# Side-chain replacements in a minibinder against an Actinoplanes restriction endonuclease

The target is a restriction endonuclease from Actinoplanes, or possibly one domain of it.

Target sequence: MNDGYIFYLVGALNREVLAAALTDLTESEVDIGDDGQDDRNWAAPVSCTVTPLIGDLSWHLDIYFTDAVVKTPPTTVAVAFLAARLKTVVAYKEIPLPPSAFWLVDPHGARTRARIYEEDDGYQIDAVERPIAALPLAPVAVIEPWLRS

Starting minibinder sequence: SEIERLKRRIAFVLEAAMERIEESEISEEDREELLEKLGEVEEIMGEEEPDAKEAIKKIKEAIKAAEESGNEQFLPWLEEVLDLLVKLAIAQAQ

All structures and binding effects described here are computed, and however plausible, none has been measured.

## K87Y

The K87Y variant is expected to be a much weaker binder than the starting design, which remains the template for further replacements. K87, in binder helix 4, sits near the like charge of target R115. Tyrosine removes that apparent repulsion, yet the variant cannot be placed reliably on the target. A bulky, neutral ring may be a poor match for this charged patch.

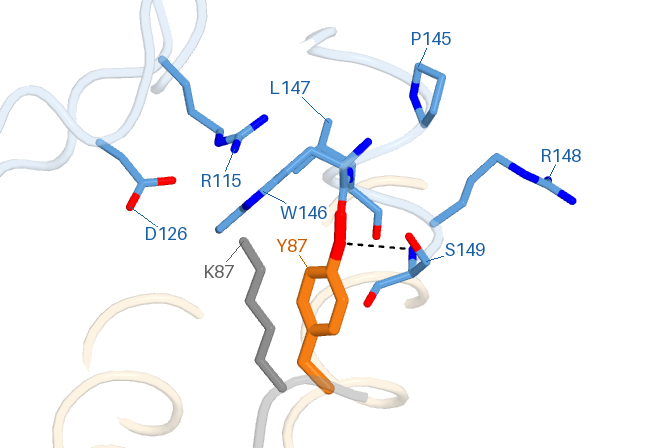
K87Y beside target R115, D126 and P145 to S149, with the old side chain in gray, the new one in orange and target residues in blue. Throughout, dashed lines are the polar contacts of just the one model drawn; some don't hold up in repeat predictions, and the text doesn't count them.

## R20E, Q73L and L75I

Combining R20E, Q73L and L75I is expected to give a far weaker binder, and the template is retained. R20 in binder helix 1 rests against target P96, while Q73 and L75 in helix 4 only graze target S149 and R148, respectively. The variant has no dependable binding mode. Shortening the side chain at position 20 and reversing its charge could be responsible, but the replacements cannot be separated.

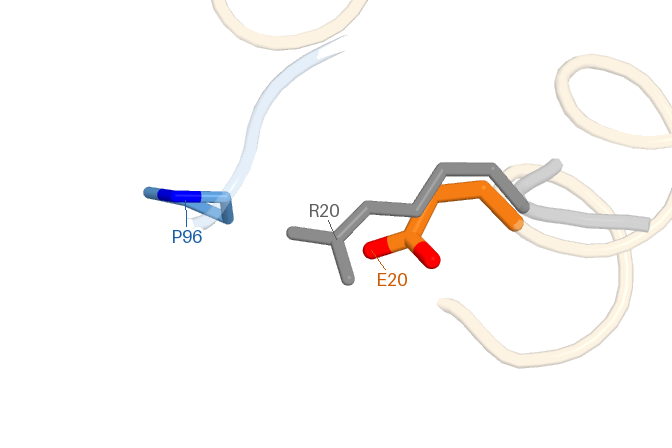
R20E near target P96.

## E80R

With E80R, the design is expected to bind much more weakly, so the template stands. E80 in binder helix 4 hydrogen-bonds to target S100 and Y117, whereas the arginine variant has no well-defined position on the target. The carboxylate probably accepts hydrogen bonds from those hydroxyl-bearing residues. Arginine cannot do so, and it also brings positive charge toward target R115.

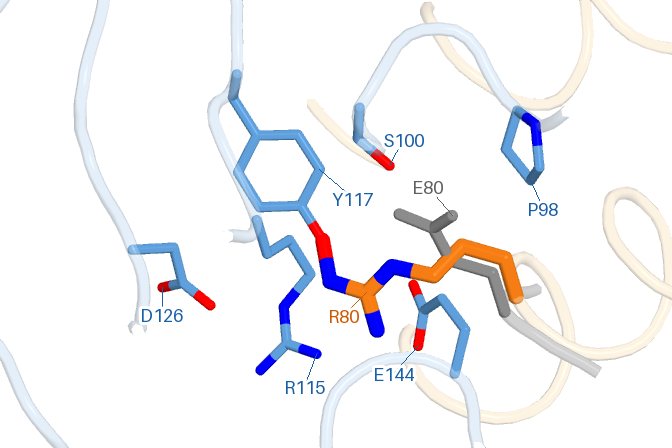
E80R among target P98, S100, R115, Y117, D126 and E144.

## R20K, E72Y and D83A

A much weaker binder is expected from R20K, E72Y and D83A, and none is kept. In the template, binder R20 meets target P96, E72 has no persistent partner, and D83 lies just within reach of target R115. The variant's placement is uncertain. Lysine conserves the charge at position 20, while alanine removes a carboxylate near the target arginine, a possible but unisolated cause.

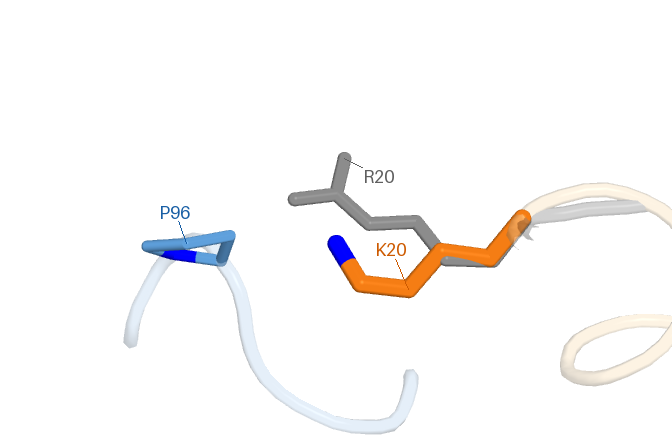
R20K near target P96, with the variant superimposed on the template's pose.

## R9V, W77I and E80Y

The variant carrying R9V, W77I and E80Y is expected to be a far weaker binder and is set aside. Binder R9, in helix 1, lies against target Y117, forms salt bridges with E119 and D126, and hydrogen-bonds to Q124. Binder W77 covers target P96, L97 and P98, and binder E80 bonds to target S100 and Y117. No credible complex emerges after the change. Valine cannot supply arginine's polar interactions, isoleucine offers less surface than tryptophan, and tyrosine lacks the carboxylate, so any of them could contribute.

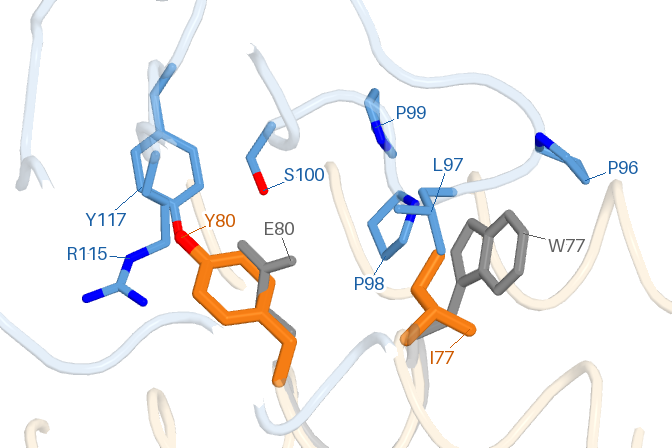
E80Y and W77I beside target P96 to S100, R115 and Y117, with the variant overlaid on the template's pose.

## V13I, P76T and W77F

Together, V13I, P76T and W77F are expected to leave binding about the same, and the template does not change. In binder helix 1, V13 only brushes target Y117, whereas the larger isoleucine fits against both P99 and Y117. In helix 4, threonine preserves the contacts of P76 with target L97, P98 and W146. Phenylalanine at binder position 77 keeps target L97 and P98 but no longer reaches P96. A gain on one helix may offset a loss on the other.

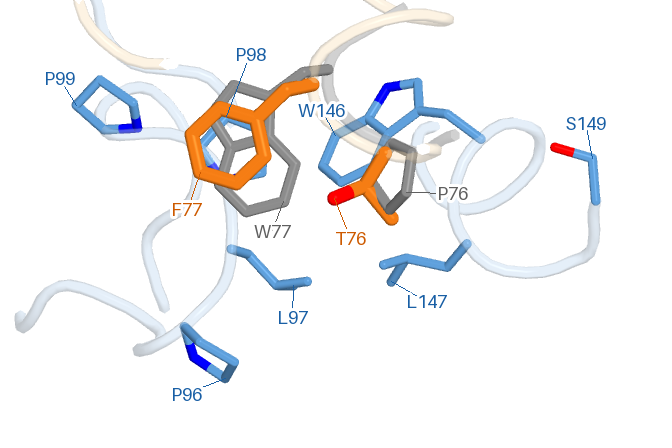
P76T and W77F beside target P96 to P99, W146, L147 and S149.

## R8P

R8P is expected to make a much weaker binder and is not adopted. Binder R8 forms a salt bridge with E119 in a target loop, and the proline variant cannot be docked with any certainty. Proline removes the charge and lacks the backbone amide hydrogen needed within a helix. The result may therefore reflect distortion of helix 1 as well as the missing ion pair.

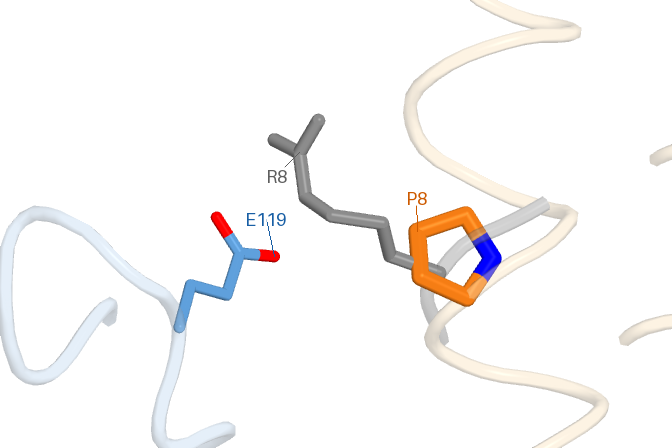
R8P near target E119.

## F12Y, L75T and L84V

For F12Y with L75T and L84V, the expectation is a far weaker binder, leaving the template in place. Binder F12 sits against target P99, while L75 and L84 have only marginal contact with target R148 and Y117, respectively. The variant yields no trustworthy arrangement with the target. Threonine and valine are β-branched and favor helices less than leucine, so helix 4 may suffer, although the contacts do not identify a cause.

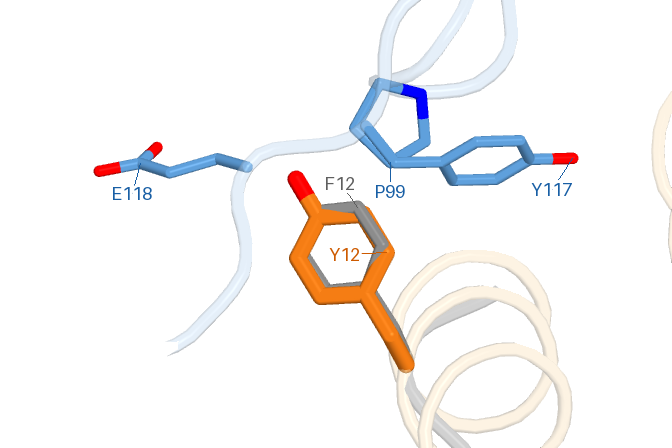
F12Y near target P99, Y117 and E118, with the variant placed on the template's pose.

## R5W, E67D and E80M

R5W, E67D and E80M together are expected to produce a much weaker binder, and they are dropped. Binder R5 in helix 1 skims target E119 and Q124, and E67 in helix 3 skims target R148. The variant's binding mode is unresolved. Methionine is poorly equipped to reproduce the hydrogen bonds from binder E80 to target S100 and Y117. This agrees with the other losses involving position 80, though only E80R isolates it.

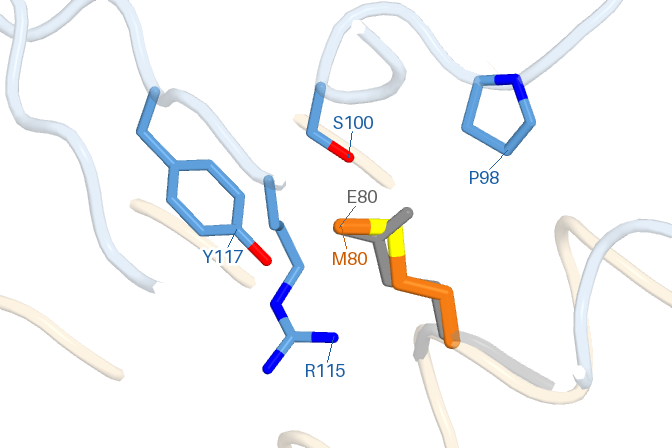
E80M beside target P98, S100, R115 and Y117, with the variant superimposed on the template's pose.

## R9N

On its own, R9N is expected to yield a far weaker binder, so arginine stays. Binder R9 spans target Y117, E119, Q124 and D126, and with asparagine no convincing complex is obtained. Asparagine can hydrogen-bond, but it is short and neutral. As with the valine variant, the likely inference is that this site needs both reach and positive charge.

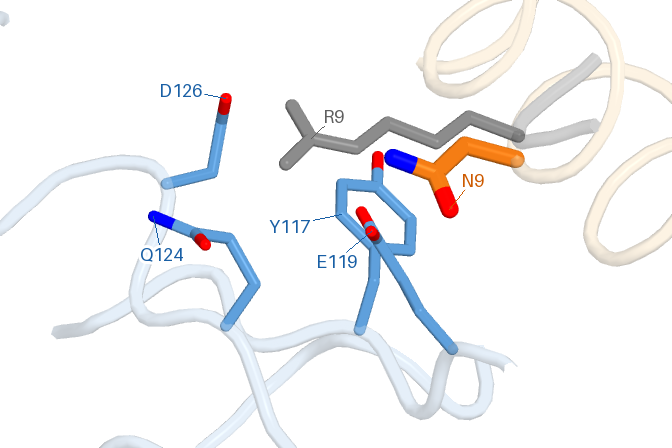
R9N facing target Y117, E119, Q124 and D126.

## D83S

The D83S variant is expected to be a much weaker binder and is not carried forward. D83 in binder helix 4 makes only slight contact with target R115, yet serine leaves the binder without a reliable placement. So light a contact does not account for the size of the effect. Negative charge near R115 may matter even without close pairing, which would also fit the variant containing D83A.

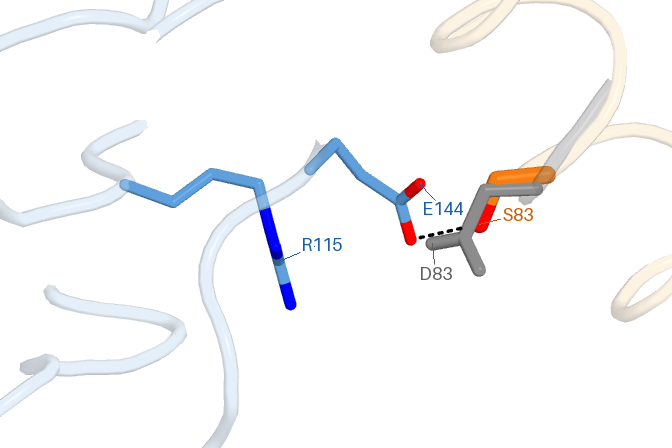
D83S near target R115 and E144.

## E79L

A stronger binder is expected with E79L, and this variant becomes the template. E79 in binder helix 4 forms a salt bridge with target R148, whereas leucine lies against target P145. An exposed ion pair often contributes little because water competes for both charges. Covering nonpolar surface at this edge of the site may be worth more, and leucine also suits a helix.

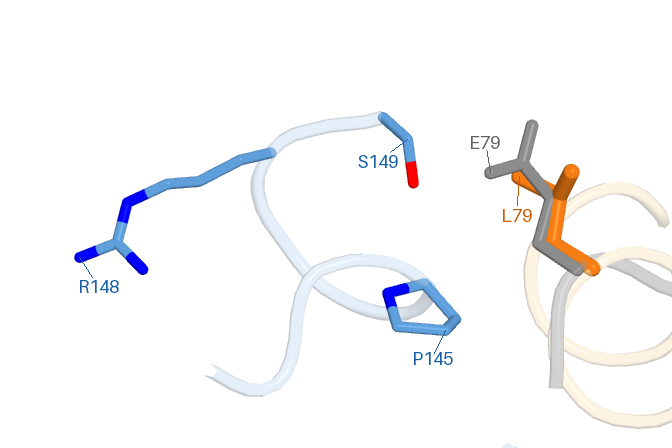
E79L beside target P145, R148 and S149.

## E72D

E72D is expected to be neither a stronger nor a weaker binder than the E79L template, which is retained. Neither glutamate nor aspartate at this helix 4 position has a lasting contact with the target. A neutral result is consistent with shortening a side chain outside the interface while conserving its charge.

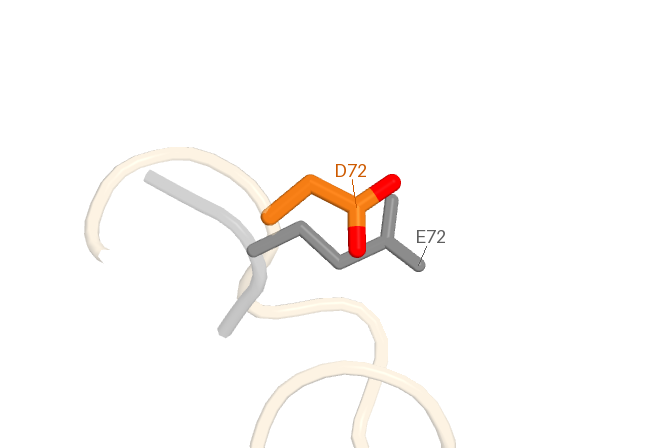
E72D, with no target residue close enough to be drawn.

## F12Y, E72D and K87R

The combination of F12Y, E72D and K87R is expected to be a stronger binder, and all three enter the template. Binder Y12 keeps the contact of F12 with target P99 and adds Y117. Binder R87 remains near target R115 but also forms a salt bridge with D126, which lysine does not. D72 still has no regular partner, and binder W77 loses its contact with target P96.

Since E72D alone is neutral, the benefit probably comes from position 12, position 87 or both. A long cation able to reach target D126 would also explain why arginine is accommodated where tyrosine is not. The earlier loss involving F12Y may stem from its companion replacements or the different template.

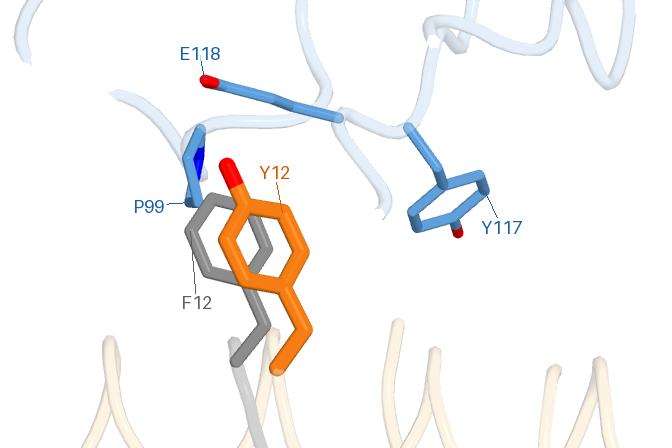
F12Y beside target P99, Y117 and E118.

## R20Q

With R20Q, an equally strong binder is expected, and the template keeps arginine. Binder R20 now only grazes target P96, as does glutamine, while binder W77 regains contact with that proline. Positive charge at position 20 thus appears dispensable in this template, and restoring the P96 contact brings no evident advantage.

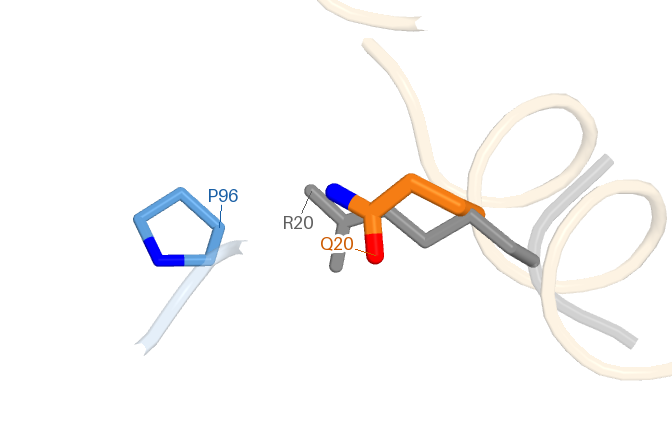
R20Q near target P96.

## R5W, Y12Q and L79I

Introducing R5W, Y12Q and L79I is expected to give a much weaker binder, so the template is unchanged. Binder R5 only brushes target E119, whereas tryptophan lies against Y117 and hydrogen-bonds to Q124. Binder Q12 gains a hydrogen bond to the backbone of target E118 but gives up the tyrosine's contacts with P99 and Y117. Binder L79, which meets target W146 in this template, becomes an isoleucine with no consistent partner.

Elsewhere, binder W77 recovers target P96, but the salt bridges from binder R9 to target D126 and from binder D83 to target R115 disappear. The new contacts apparently fail to compensate for the lost packing and ion pairs. No single replacement can be blamed.

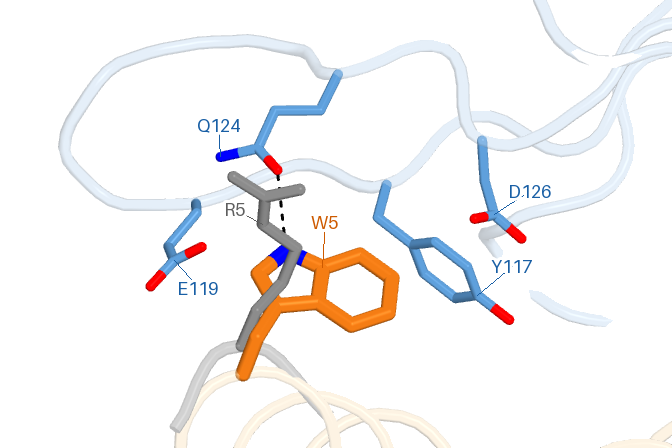
R5W among target Y117, E119, Q124 and D126.

## V13I

V13I alone is expected to be a stronger binder, and it becomes the template. Valine at this helix 1 position hardly reaches target Y117, while isoleucine sits against both P99 and Y117. The added methylene probably fills space between their rings. The same contacts appear in the neutral variant with P76T and W77F, where those replacements or the different template may mask the benefit.

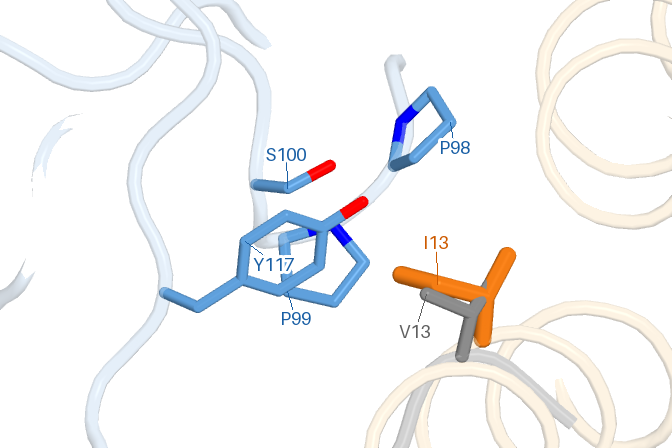
V13I beside target P98, P99, S100 and Y117.

## Final design and target preferences

The best design carries F12Y, V13I, E72D, E79L and K87R. It is expected to be a much stronger binder than the starting design, and its interface is modelled with confidence.

Final sequence: SEIERLKRRIAYILEAAMERIEESEISEEDREELLEKLGEVEEIMGEEEPDAKEAIKKIKEAIKAAEESGNDQFLPWLLEVLDLLVRLAIAQAQ

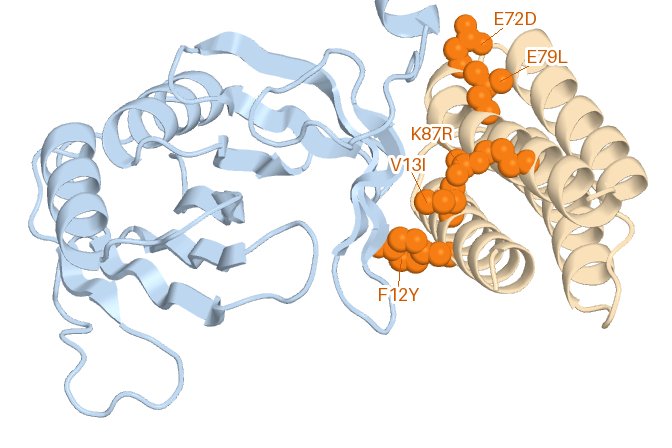
The final complex, with the target in pale blue, the binder in pale orange and side chains that differ from the start as orange spheres.

The predictions favor nonpolar cover for the target's P96 to P99 loop. Binder helix 1 meets target P99 through the aromatic Y12, the small A16 and I13, which also reaches target Y117. Helix 4 covers target L97 and P98 through P76 and W77, with W77 extending to P96. Leucine is preferred to glutamate at binder position 79, although its contact with target P145 or W146 does not persist in the final model.

Around this patch, the predictions favor long, charged side chains and matched polar partners. Binder R9 pairs with target E119 and D126 while engaging Y117 and Q124, and binder R8 and R87 add salt bridges to E119 and D126, respectively. Carboxylates suit binder position 80, facing target S100 and Y117, and position 83, facing target R115. Binder positions 20 and 72 tolerate glutamine and aspartate, respectively.

The replacements to avoid, on these predictions, are proline at binder position 8, short neutral residues at 9, tyrosine at 87, and any that remove the carboxylate at 80 or 83.